# Reshaping a nanobody against a biotin carboxyl carrier protein

The nanobody covered a patch of β-strands and adjoining loops where hydrophobic side chains lie among glutamates and lysines. This surface belongs to the biotin carboxyl carrier protein of acetyl-CoA carboxylase from Saccharopolyspora shandongensis. All structures and binding effects here were computed, and only experiments could confirm them.

Target sequence: MAETIQADMGANVWKILVKQGDRVENEEPLMILEAMKMEIPILAEESGTVVALRVAEGDSVAPGQALVDFETE

Starting nanobody: QVQLVESGGGSVQAGGSLRLSCVASGDTSSIWVMGWFRQAPGKEREGVAALHLIIRATYYADSVKGRFTVSLDNAKNTVYLQMNSLKPEDTALYYCAAALIGTFDYLDPDNYDYWGQGTQVTVSA

Numbering runs sequentially along each chain, without an antibody scheme. The target's strands supplied W14, K15, I32, E34, M38, E39 and P41 to the site, and its loops supplied L17, P29, M36 and K37.

In the starting model, binder H52 and Y106 hydrogen-bonded to target E39, whose backbone paired with that of binder G102. Binder W32, I54, I55, I101 and F104 provided the surrounding packing. Each variant was made from and compared with the reference, meaning the best design up to that point.

## 1. Y106W

Y106W, in CDR3, was predicted to impair binding and was dropped. The tyrosine had hydrogen-bonded to target E39, whereas the variant could not be placed reliably. Tryptophan is bulkier and lacks the hydroxyl, and either difference may have mattered.

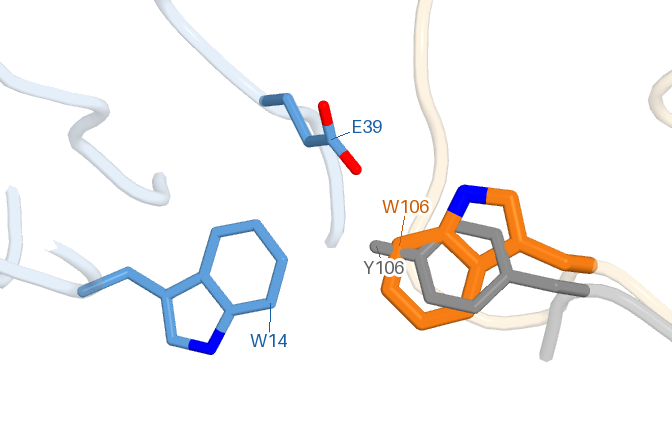
Y106W beside target W14 and E39, with the old side chain gray, the new one orange and target residues blue. These views use one predicted model apiece and draw its polar contacts as dashes; the description keeps to bonds found in a majority of the models.

## 2. F104I

F104I, also in CDR3, left predicted binding essentially unchanged and was not kept. Phenylalanine had rested against target W14, E34, K37 and E39. Isoleucine retained the W14 and E34 packing and made a backbone hydrogen bond to K37. Contacts gained elsewhere, including a hydrogen bond from binder Y106 to target W14, brought no net benefit.

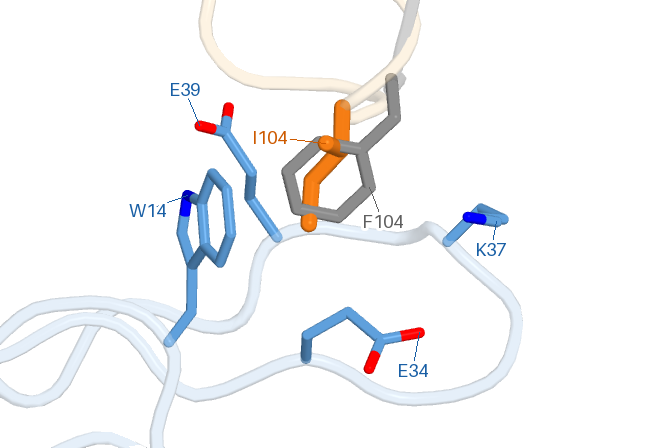
F104I with target W14, E34, K37 and E39.

## 3. I54Q/I101V

I54Q/I101V, spanning CDR2 and CDR3, came out ahead in the prediction and became the reference. Binder I54 had leaned on target L17 and P29, while glutamine only grazed these and I32. The shorter V101 lost isoleucine's steady contact with target E39 and P41.

Elsewhere, binder W32 gained a hydrogen bond to target E39, and binder F104 reached target M38. The benefit may have come from this resettling, but the pair alone could not show which edit was responsible.

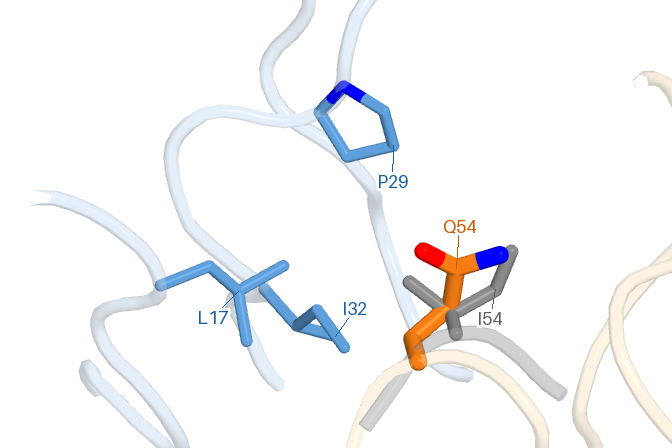
I54Q with target L17, P29 and I32.

## 4. T103Y

With T103Y in CDR3, computed binding held level, so threonine stayed. Both side chains lay against target M38. Neighboring binder F104 gained a backbone hydrogen bond to target K37 but lost its own M38 contact, possibly an even trade.

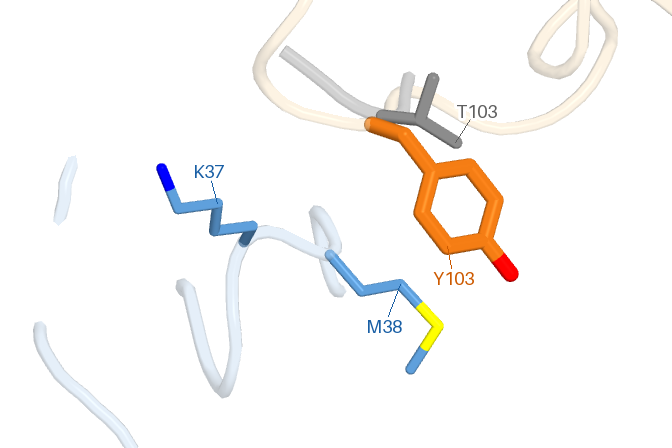
T103Y with target K37 and M38.

## 5. H52R/Y106F

The H52R/Y106F variant was much less likely to bind, by the model, and was discarded. H52 in CDR2 and Y106 in CDR3 had both hydrogen-bonded to target E39, and without them no dependable pose emerged. Phenylalanine cannot make that bond, and arginine may be too long despite its favorable charge, but their effects were not separated.

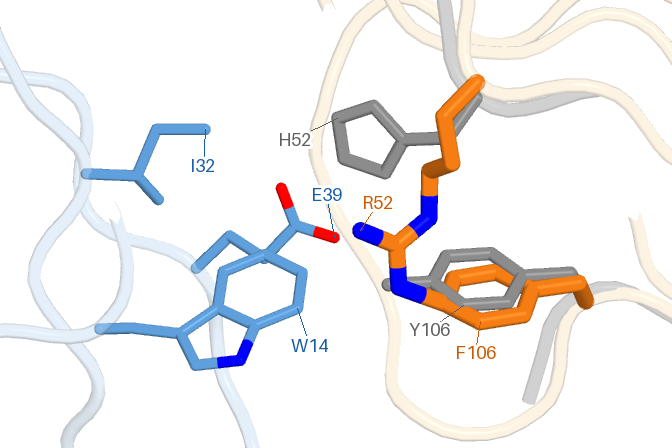
H52R/Y106F laid onto the reference pose, with target W14, I32 and E39.

## 6. F104M

F104M was predicted to improve binding and was carried forward. Methionine kept the ring's packing against target W14, E34 and K37, gave up M38 and E39, and added a backbone hydrogen bond to K37. Isoleucine had made that bond without benefit, so the fit of a flexible, unbranched side chain seems the likelier explanation.

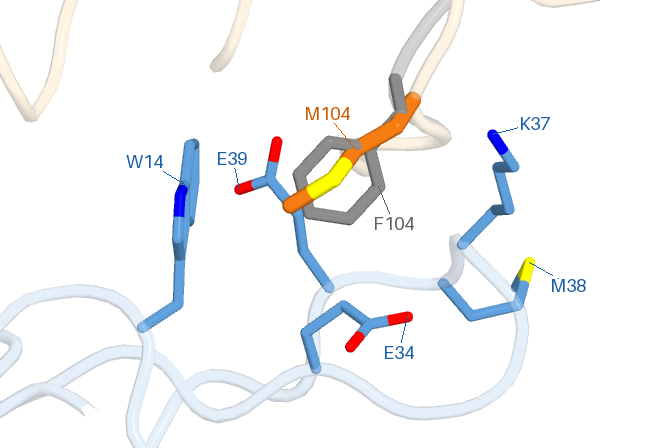
F104M with target W14, E34, K37, M38 and E39.

## 7. Y59R/Y106R

Computed binding went down sharply with Y59R/Y106R, and neither edit was retained. Y59 in CDR2 had only brushed target W14, while binder Y106 had bonded to target E39. The variant had no trustworthy placement. Adding positive charge near a glutamate was evidently not enough, although either arginine could have caused the loss.

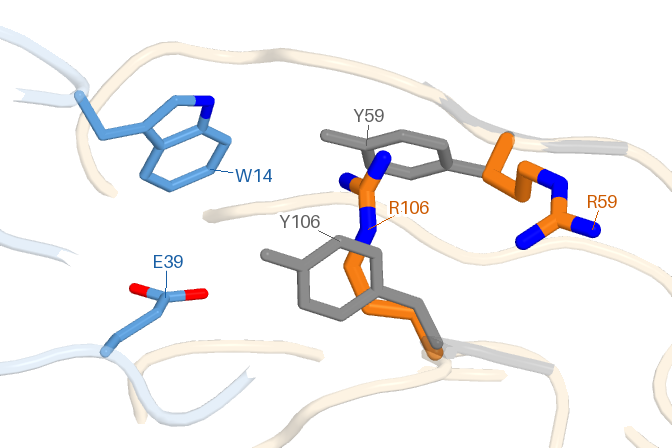
Y59R/Y106R laid onto the reference pose, with target W14 and E39.

## 8. H52Y

H52Y greatly reduced predicted binding, so histidine remained. It had nestled against target W14 and E39 and hydrogen-bonded to the latter, whereas the variant's pose was uncertain. Tyrosine can also donate a hydrogen bond, but its longer reach probably did not suit this space.

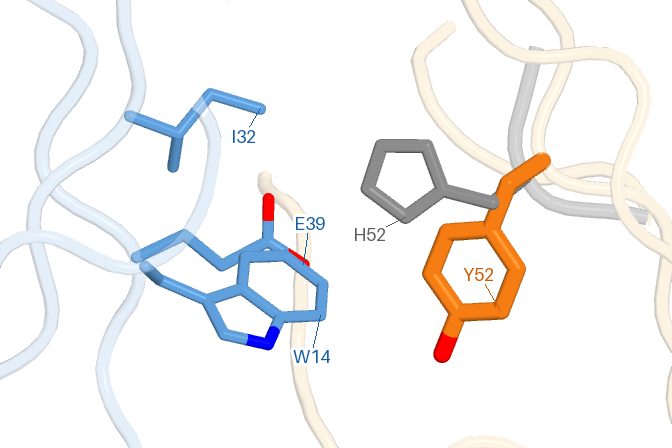
H52Y laid onto the reference pose, with target W14, I32 and E39.

## 9. Q54I/M104F

Q54I/M104F, which restored two starting residues, came out far behind in the prediction and was rejected. Like glutamine, isoleucine only skimmed target L17 and I32. Phenylalanine preserved methionine's contacts, including the backbone bond to target K37, and added target E39. These contacts did not explain so large a drop.

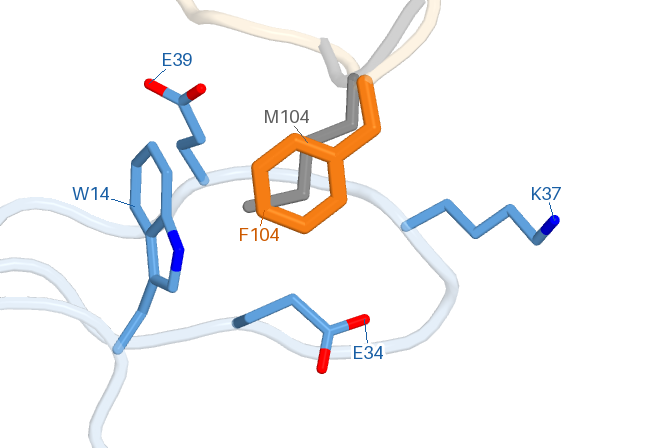
M104F with target W14, E34, K37 and E39.

## 10. Q54I

Q54I alone was predicted to impair binding, and glutamine stayed. Isoleucine settled against target L17, which glutamine had hardly reached, but binder W32 lost its hydrogen bond to target E39. Glutamine may therefore have helped indirectly. The steeper fall in variant 9 also supported methionine over phenylalanine at binder position 104.

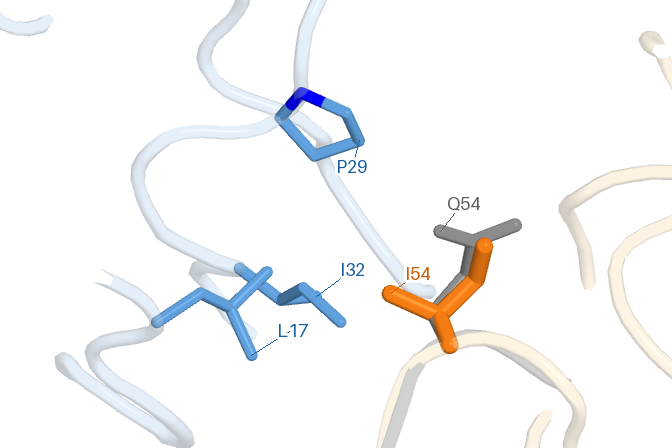
Q54I with target L17, P29 and I32.

## 11. T103Y

T103Y, now beside binder M104, improved predicted binding and joined the reference. Tyrosine contacted target M38 just as threonine had, so the contacts offered no clear reason. The same edit had been neutral beside binder F104, suggesting that the broad ring's value depended on its neighbor.

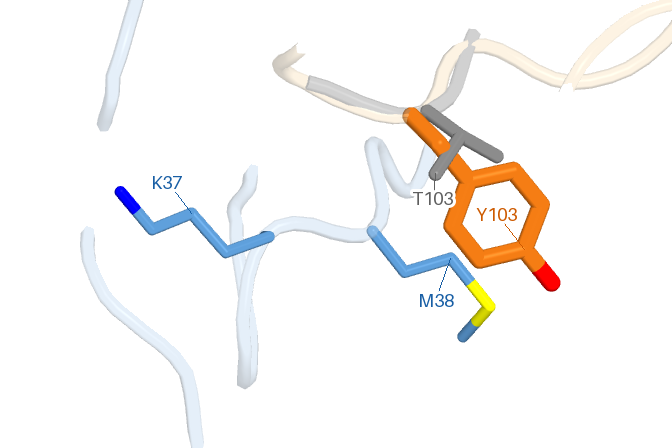
T103Y with target K37 and M38.

## 12. Y106M

Y106M made the nanobody less likely to bind, by the model, and was set aside. Methionine exchanged the hydrogen bond to target E39 for packing against target W14. Binder V101 gained target M38, while binder W32 lost target P29. Nonpolar contact apparently could not replace tyrosine's polar link.

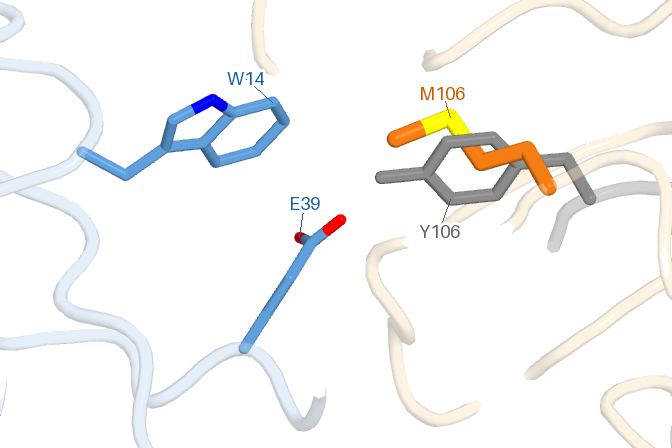
Y106M with target W14 and E39.

## 13. M104Y

M104Y was predicted to impair binding severely and was not adopted. Tyrosine held the backbone bond to target K37 but lost methionine's packing against W14, E34 and K37. Packing against target E39 also shifted from binder H52 to binder Y106. The rigid, hydroxyl-tipped ring probably fitted this patch poorly.

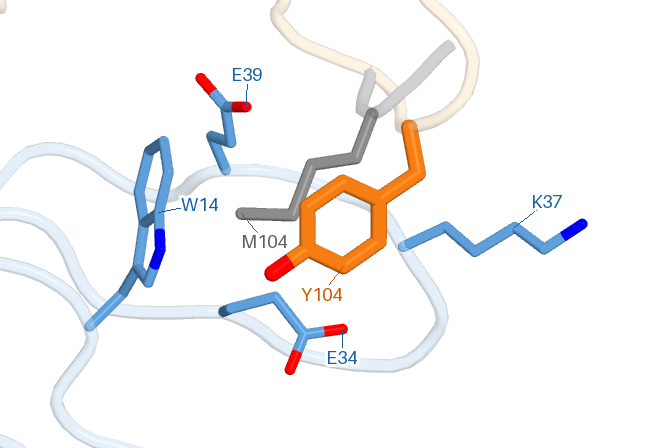
M104Y with target W14, E34, K37 and E39.

## 14. M104V

With M104V, computed binding fell steeply, leaving the reference as it was. Valine kept both the packing and the backbone bond at target K37 but seemed too short to reach target W14 and E34. Binder H52 again lost its packing against target E39 as binder Y106 gained it.

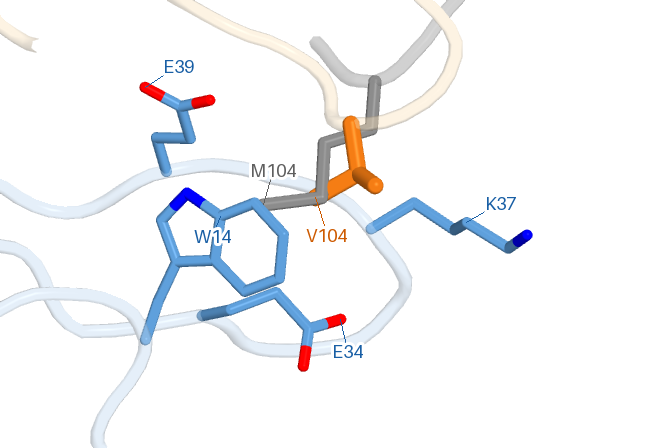
M104V with target W14, E34, K37 and E39.

## 15. D108E

D108E, in CDR3, came out ahead in the prediction and was kept. Neither aspartate nor glutamate touched the target consistently. However, binder W32 gained packing against target E39, and binder V101 against target E39 and P41. The extra methylene may have adjusted the loop while preserving its charge.

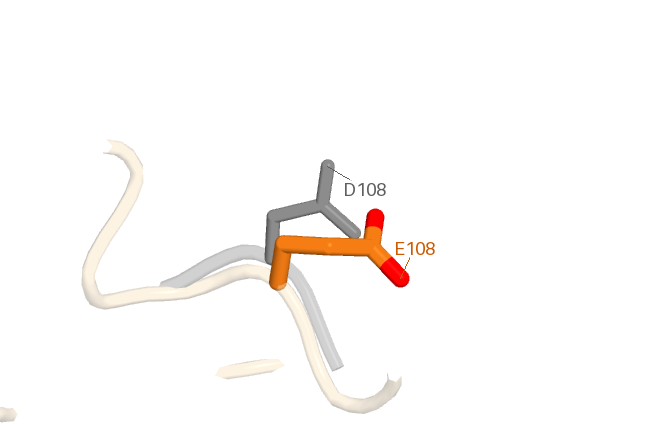
D108E, with no target residue close enough to be drawn.

## 16. Y103E

Predicted binding was about the same with Y103E, so tyrosine remained. Glutamate lay against target M38 as the ring had, plausibly through its methylene groups. An aromatic side chain thus appeared unnecessary here.

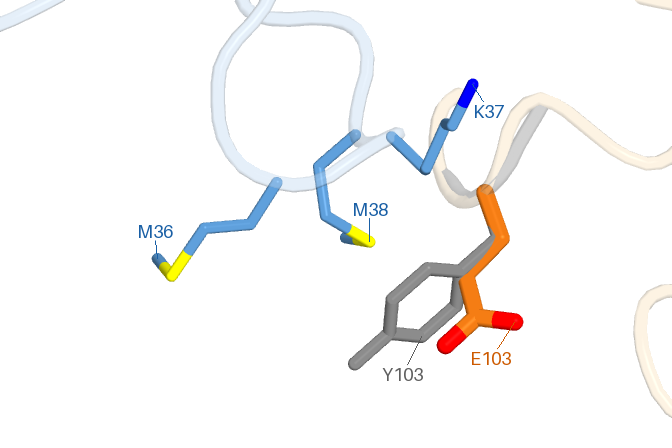
Y103E with target M36, K37 and M38.

## 17. Y103G

Y103G lowered computed binding and was discarded. Where tyrosine had pressed against target M38, glycine made only glancing contact with K37 and M38. Removing the side chain probably cost packing and may have loosened the loop.

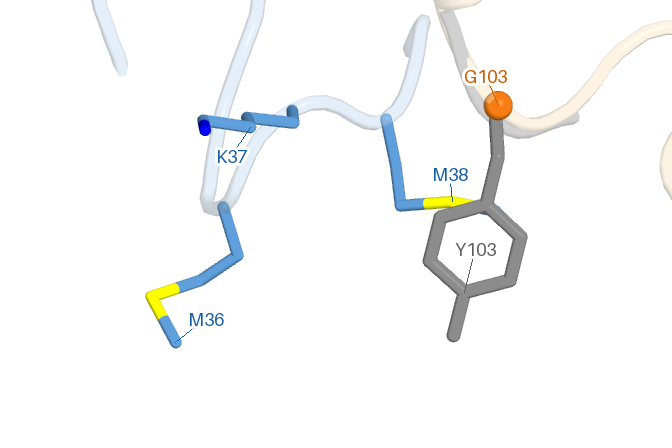
Y103G with target M36, K37 and M38.

## What the target wants from a binder

The best design carried I54Q/I101V/T103Y/F104M/D108E. It came out far ahead of the start in the prediction, with a confidently modelled interface.

Final nanobody: QVQLVESGGGSVQAGGSLRLSCVASGDTSSIWVMGWFRQAPGKEREGVAALHLQIRATYYADSVKGRFTVSLDNAKNTVYLQMNSLKPEDTALYYCAAALVGYMDYLEPDNYDYWGQGTQVTVSA

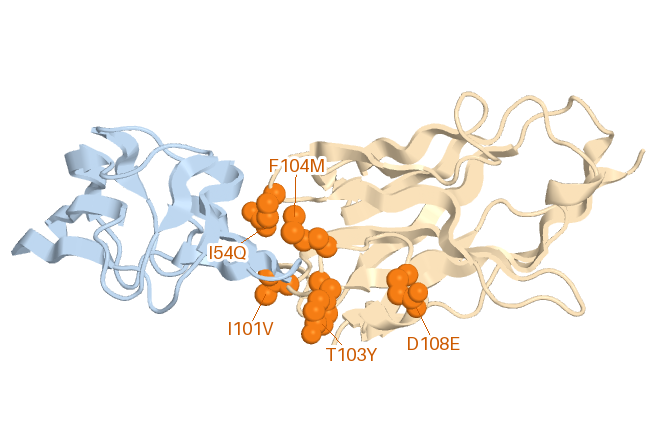
The final complex, with the target pale blue, the binder pale orange and side chains that differ from the start as orange spheres.

The predictions favored a binder organized around target E39, with hydrogen bonds from binder W32, H52, Y106 and the G102 backbone. Every variant that replaced H52 or Y106 fell behind. Around this center, binder W32 covered target P29, I32 and P41, binder I55 met target W14 and K15, and binder V101 met target E39 and P41. Binder W32, I55 and G102 were never edited, and I101V was never compared on its own, so their preferences remained open.

At binder position 104, the model preferred flexible methionine, which finally spanned target W14, E34, K37, M38 and E39. Position 103 did best with a side chain large enough to cover target M38, whether tyrosine or glutamate. Glutamine at binder position 54 and glutamate at 108 were favored despite little or no direct contact.

The predictions argued against disturbing the hydrogen bonds to target E39, placing a ring or a short branched residue at binder position 104, stripping position 103 to glycine, or returning isoleucine to position 54.